The site on this hemerythrin-like domain-containing protein from Mycobacteriaceae posed a problem of mixed chemistry. Its largely helical surface placed nonpolar valine, methionine, proline and phenylalanine side chains beside charged arginine, lysine and glutamate, so a binder had to cover greasy surface while accommodating the charges around it.

Target sequence: MTSMTVSAELTREHREIDHAILAFSEKLDGGSMQGELLTDTLEALRRHIYLEEVILFPPLREAGIVMPIFVMMREHGELWHTMAALEKLLADGNDFQRLRDTCTQLLDQLHQHNSKEEPVIYPNADTGLPPQTSAELTRFIETGHTPQGWMCQQANA

Starting 67-residue minibinder: QELSPEEQLRLWIIQTARLFRLIRAVKRGETSPEEAQRRFVRRVRAEGGDEDDAAEAFRFMARHKLR

Predicted structure:
Amino acid sequence: MTSMTVSAELTREHREIDHAILAFSEKLDGGSMQGELLTDTLEALRRHIYLEEVILFPPLREAGIVMPIFVMMREHGELWHTMAALEKLLADGNDFQRLRDTCTQLLDQLHQHNSKEEPVIYPNADTGLPPQTSAELTRFIETGHTPQGWMCQQANA
Amino acid sequence: QELSPEEQLRLWIIQTARLFRLIRAVKRGETSPEEAQRRFVRRVRAEGGDEDDAAEAFRFMARHKLR
């Protein structure tokens, strides 16, 4: 049995989230609002951010990866704001154009964020984590849930 | 200004190394924490970075390495 590396699993989650937002947007362009898809995708993104801020980033910051992690956390706050806007637009359910434009904004934010995070942060997850932290991360990827009411550290920045 | 991922990585490595050097200078009494932070933030801003990110990074390092 071959398991993926932590970096590969985290990158796969990025692609799954990207693809789901794009799929929602394409259906929206065709006149179909797949609200459950977007809701599930936003929850997956929040869970991914939780995993990073609570499990992955602290030991990497202690190991000396400081500036990149603070930049990533600020960008998480920007993503959080956009996700909240999408949730509100989805609940209203009647402004397809603003939903579409905000999905485009989220995809652009994710592209800018992930294109830095994947080459700079994620390789350190494979080589720089204590074994106990690596095991915790793997368990969370497989079965973890974000605590109810958790908000990312820079959500109000 | 958009940097390529490789350029951004190199810049962050340089910025982190400067942060460590400034923290060591504070430890050795060569500058104050307040002056070191101002210098670090000013340099990051001049390189196109976010001032608040720089200040947060400095405060983290000061709290964890100057004890």

All structures and binding changes here came from computation, and none was measured. In the starting model, the binder's first helix lay against target residues including Val66, Met67, Val71, Lys116 and Val120. Its second helix also reached Met67, while its third helix and the preceding loop met the region around Phe70 and Arg74. Each variant was a single edit to the running best.

## Gln15Ile

Gln15Ile was tried first, and binding to the target dropped, per the model. The binder's Gln15, in the first helix, had rested against target Met67. With isoleucine there, the binder could not be placed reliably. A nonpolar residue might seem a natural partner for methionine, but branching near the backbone may have fitted worse than glutamine's slender chain. The starting design stayed the running best.

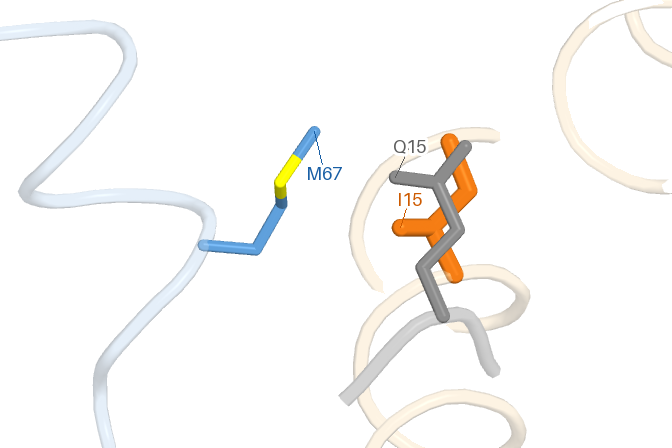
Gln15Ile near target Met67, with the old side chain in gray, the new one in orange and target residues in blue. Dashes in these pictures mark polar contacts in a single prediction; the text counts only contacts that most of the models share.

## Asp53Tyr

With Asp53Tyr in place, the binder was predicted to bind more loosely. Its Asp53, in the third helix, had touched target Val71 and formed a salt bridge with target Arg74. Tyrosine removed the negative charge and added a bulky ring, either of which could explain why the variant's position on the target became uncertain. Aspartate was kept.

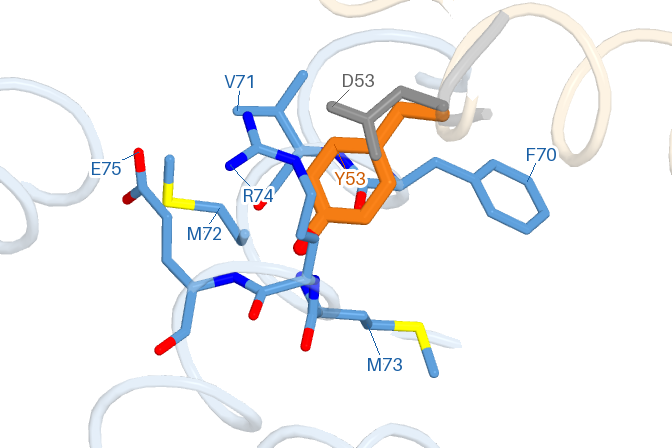
Asp53Tyr laid onto the earlier design's pose, with target residues Phe70 through Glu75.

## Gln8His

Versus the running best, the Gln8His variant was probably the weaker binder. Gln8, early in the binder's first helix, had lain against target Lys116. A rigid imidazole may have followed that flexible side chain less well than glutamine did, though the model gave no dependable arrangement in which to check this. The edit was dropped.

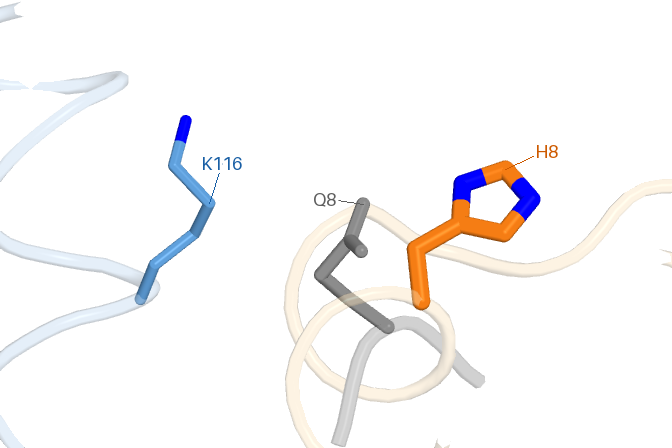
Gln8His beside target Lys116.

## Glu56Arg

Glu56Arg was tried, and modelled binding rose. Glu56, in the binder's third helix, had leaned on target Phe70. Arginine kept that contact and also reached target Gln154, in a loop. Its long chain and flat guanidinium group suit an aromatic neighbor, and the added reach apparently outweighed bringing a positive charge close to target Arg74. This variant became the running best.

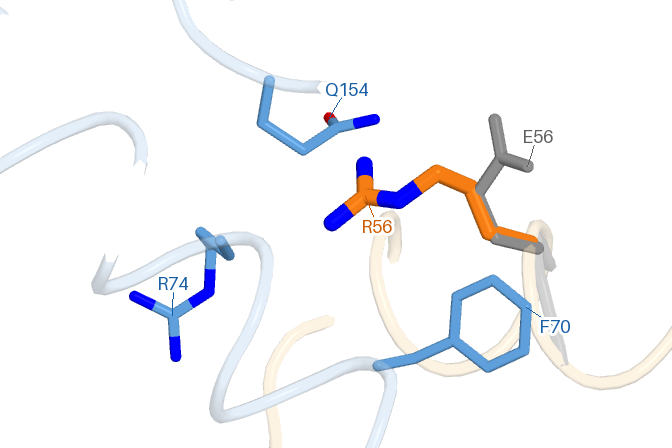
Glu56Arg among target Phe70, Arg74 and Gln154.

## Asp53Met

Once Asp53Met was introduced, the binder was expected to bind far more loosely. The aspartate's contact with target Val71 and salt bridge to target Arg74 gave way to a complex that could not be modelled with confidence. Flexible methionine and aromatic tyrosine had now both fallen short here, which suggested that the short, charged side chain itself mattered. Asp53 stayed.

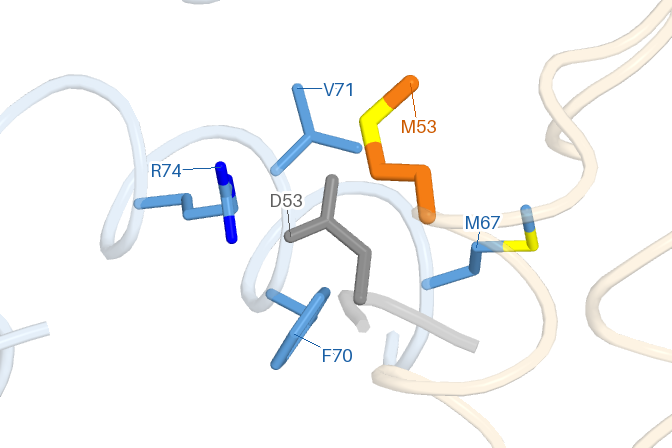
Asp53Met with target Met67, Phe70, Val71 and Arg74.

## Asp50Val

Against the running best, the Asp50Val variant was predicted to be much the stronger binder. Asp50, in the loop before the binder's third helix, had also formed a salt bridge with target Arg74. Valine gave up that bridge but stayed against the arginine, and binder Arg56 gained a hydrogen bond to the backbone of target Phe70. With Asp53 still available to pair with the charge, nonpolar contact and a better-seated third helix may have been worth more than another acid. Val50 was carried forward.

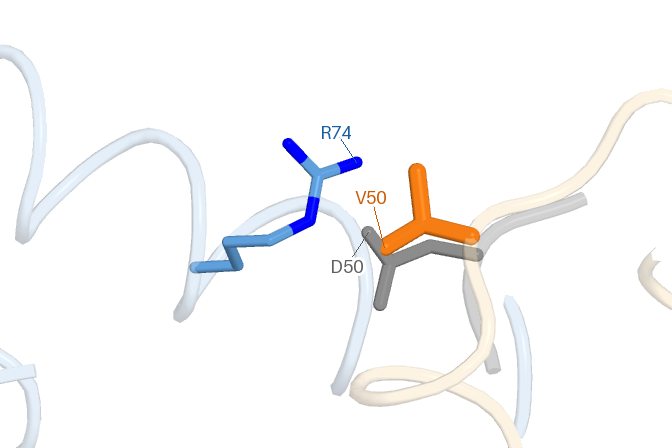
Asp50Val next to target Arg74.

## Phe60Trp

Phe60Trp was tried, and computed binding improved. Phe60, in the binder's third helix, had contacted target Arg61 and Phe70. The larger indole kept both and extended to target Glu62 and Val66. That broader coverage plausibly made up for a lost contact elsewhere, between binder Pro5 and target Pro119. Trp60 joined the running best.

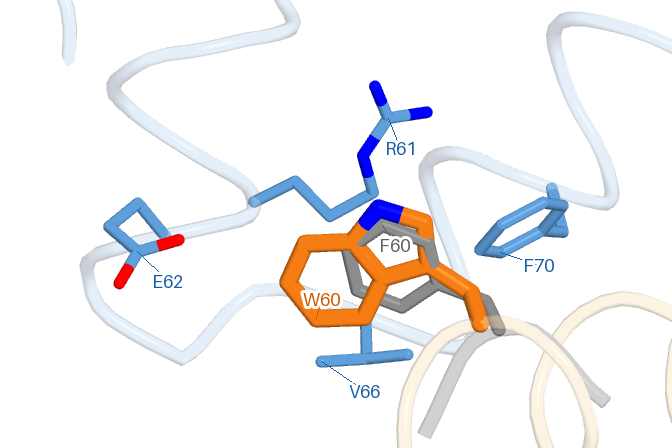
Phe60Trp with target Arg61, Glu62, Val66 and Phe70.

## Gln15Leu

With Gln15Leu, the modelled binder held the target far more loosely. Where glutamine had met target Met67, leucine left the placement of the whole binder in doubt. Leucine favors helices and branches farther out than isoleucine, so branching near the backbone could not account for both results. The position seemed to need glutamine's shape or its polar amide, and the edit was discarded.

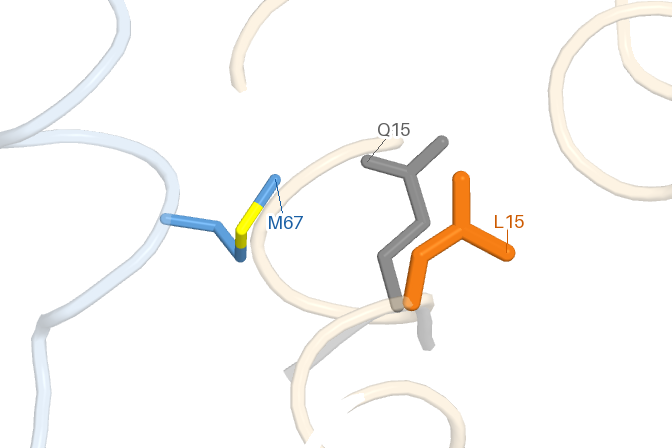
Gln15Leu beside target Met67.

## Phe40Tyr

Compared with the running best, the Phe40Tyr variant was probably the weaker binder. Phe40, in the binder's second helix, sat against target Met67, and tyrosine did the same, so the contacts did not explain the loss. One possibility was that the added hydroxyl was costly to bury in nonpolar surroundings. Phenylalanine was retained.

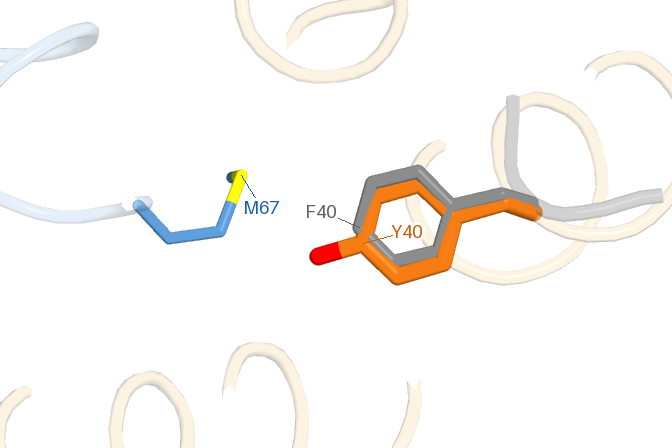
Phe40Tyr and target Met67.

## Gln15Glu

Gln15Glu was tried, and predicted binding fell. Glutamate has almost the shape of glutamine, yet it kept no consistent contact with target Met67. The binder's first helix also appeared to shift: Trp12 lost target Val71, Lys116 and Val120, while binder Pro5, Glu6 and Leu9 picked up target Lys116, Pro119 and Pro68, respectively. Together with the isoleucine and leucine results, this pointed to a preference for a neutral, polar side chain. Gln15 remained.

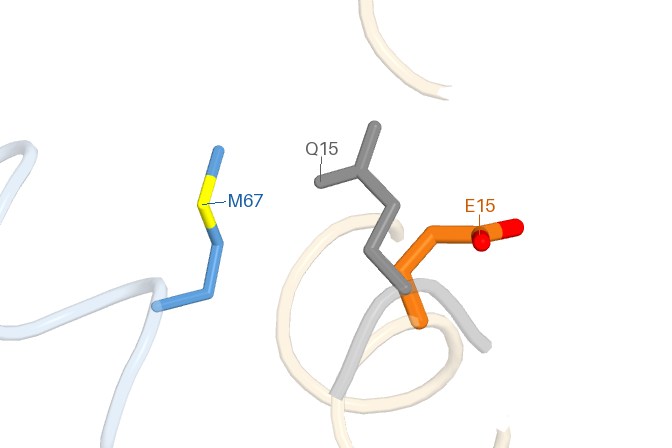
Gln15Glu with target Met67.

## Trp60Met

After the Trp60Met edit, the binder was computed to bind much more loosely. Methionine still reached target Arg61 and Phe70 but lost target Glu62 and Val66, and binder Gln15 came away from target Met67. Phenylalanine had touched the same residues as methionine, and tryptophan was favored over both, suggesting that a broad, rigid ring best filled this space. Trp60 was kept.

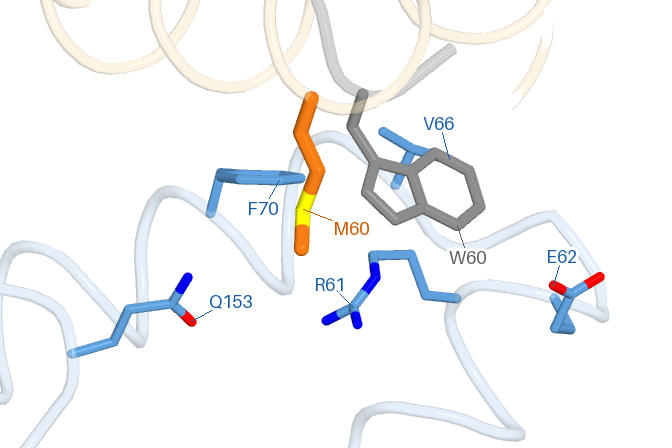
Trp60Met among target Arg61, Glu62, Val66, Phe70 and Gln153.

## Val50Ala

Next to the running best, the Val50Ala variant was likely the weaker binder, per the model. Valine had rested on target Arg74, which alanine's methyl group only grazed. Being uncharged was evidently not the whole story at this loop position: the side chain seemed to need enough bulk to reach the arginine. Val50 stayed.

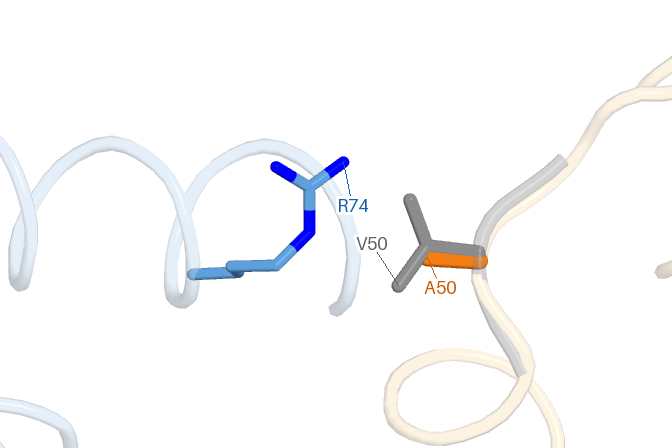
Val50Ala beside target Arg74.

## Leu9Gly

Leu9Gly was tried, and binding rose in the model. Leu9, in the binder's first helix, had pressed against target Val120, and glycine scarcely reached it. New contacts appeared elsewhere, however: binder Pro5 with target Ser115, binder Trp12 with target Met72, and binder Val44 with target Met67. Glycine usually costs a helix some stability, but removing the side chain may have let the binder settle closer. Gly9 entered the running best.

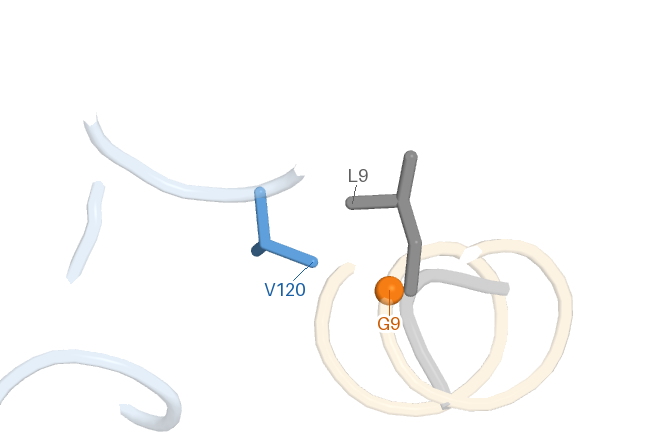
Leu9Gly near target Val120.

## Ala55Glu

With Ala55Glu in place, the binder was predicted to bind about as before. Position 55 lay in the binder's third helix, but neither alanine nor glutamate made a lasting contact with the target. The added charge presumably had little to act on, and the running best was unchanged.

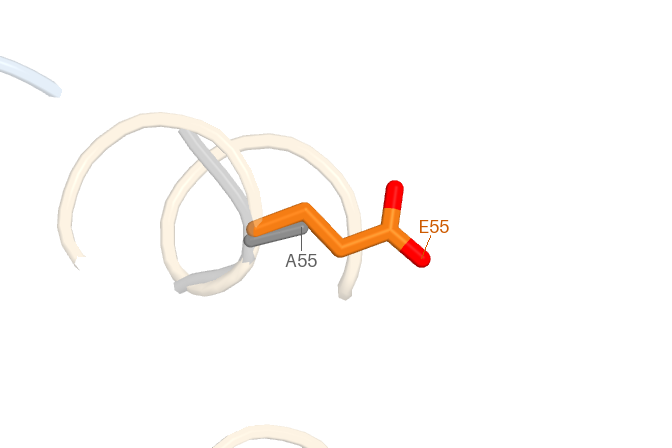
Ala55Glu, with no target residue near enough to be drawn.

## Phe20Arg

Versus the running best, the Phe20Arg variant was probably about as good a binder. Phe20, in the binder's first helix, had lain against target Gly64, in a loop. Arginine only brushed that glycine, and binder Trp12 lost target Met72. The lack of a clear penalty suggested that neither contact was decisive. With no gain, the edit was not carried forward.

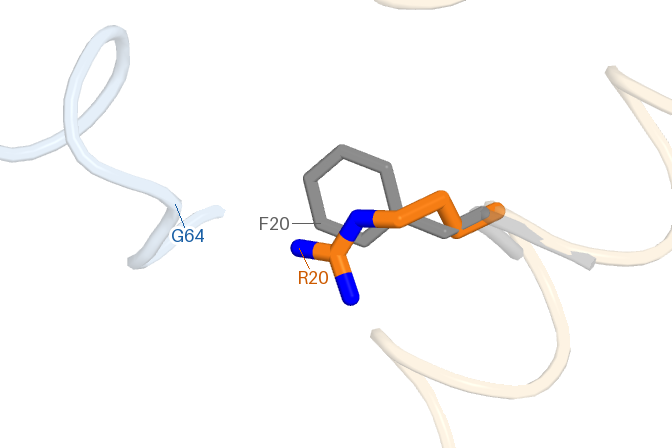
Phe20Arg beside target Gly64.

## Arg42Ala

Arg42Ala was tried, and modelled binding held roughly steady. Arg42, in the binder's second helix, had no persistent partner on the target, and neither did alanine. Removing a long, charged side chain here apparently left the interface undisturbed. Arginine was left in place.

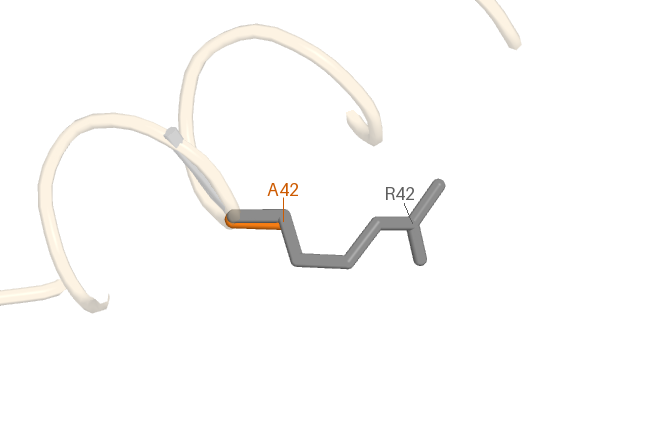
Arg42Ala, where no target residue lies close enough to be shown.

## What the target favored

The best design overall was the Leu9Gly variant, which also carried Glu56Arg, Asp50Val and Phe60Trp. It was predicted to bind far better than the starting design, with a confidently modelled interface.

Final sequence: QELSPEEQGRLWIIQTARLFRLIRAVKRGETSPEEAQRRFVRRVRAEGGVEDDAARAFRWMARHKLR

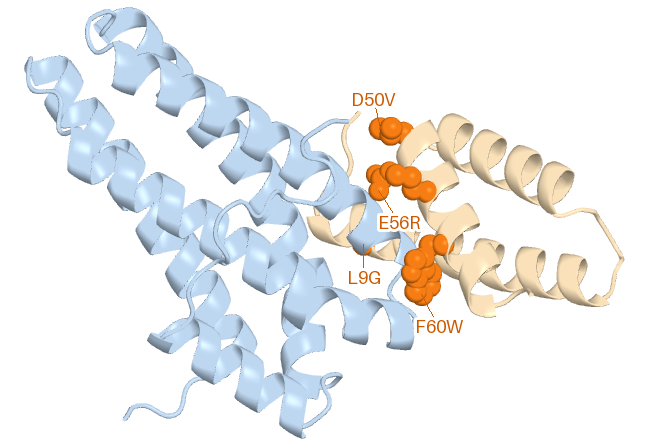
The whole final complex, with the target in pale blue, the binder in pale orange and the side chains that differ from the start as orange spheres.

The predictions favored broad coverage of the target's nonpolar surface. In the final model, binder Trp12 spanned target Met67, Pro68, Val71, Met72, Lys116 and Val120, although it was never itself edited. Target Met67 was also enclosed by binder Gln15, Phe40 and Val44, and its backbone was hydrogen-bonded to binder Thr16. Neutral, polar glutamine was preferred at binder position 15, a plain aromatic ring at 40, and glycine over leucine at 9.

Along the binder's third helix, the predictions favored tryptophan at 60, over target Arg61, Val66 and Phe70, and arginine at 56, reaching target Gln154 and the ring and backbone of Phe70. Target Arg74 was best served by an acid at binder position 53 and a compact nonpolar residue, valine, at 50.

The changes to avoid, by these predictions, were losing the salt bridge at binder position 53, placing a branched hydrophobe or an acid at 15, shrinking 50 or 60, adding a hydroxyl at 40, and putting histidine at 8. The edits tried at 20, 42 and 55 made little predicted difference.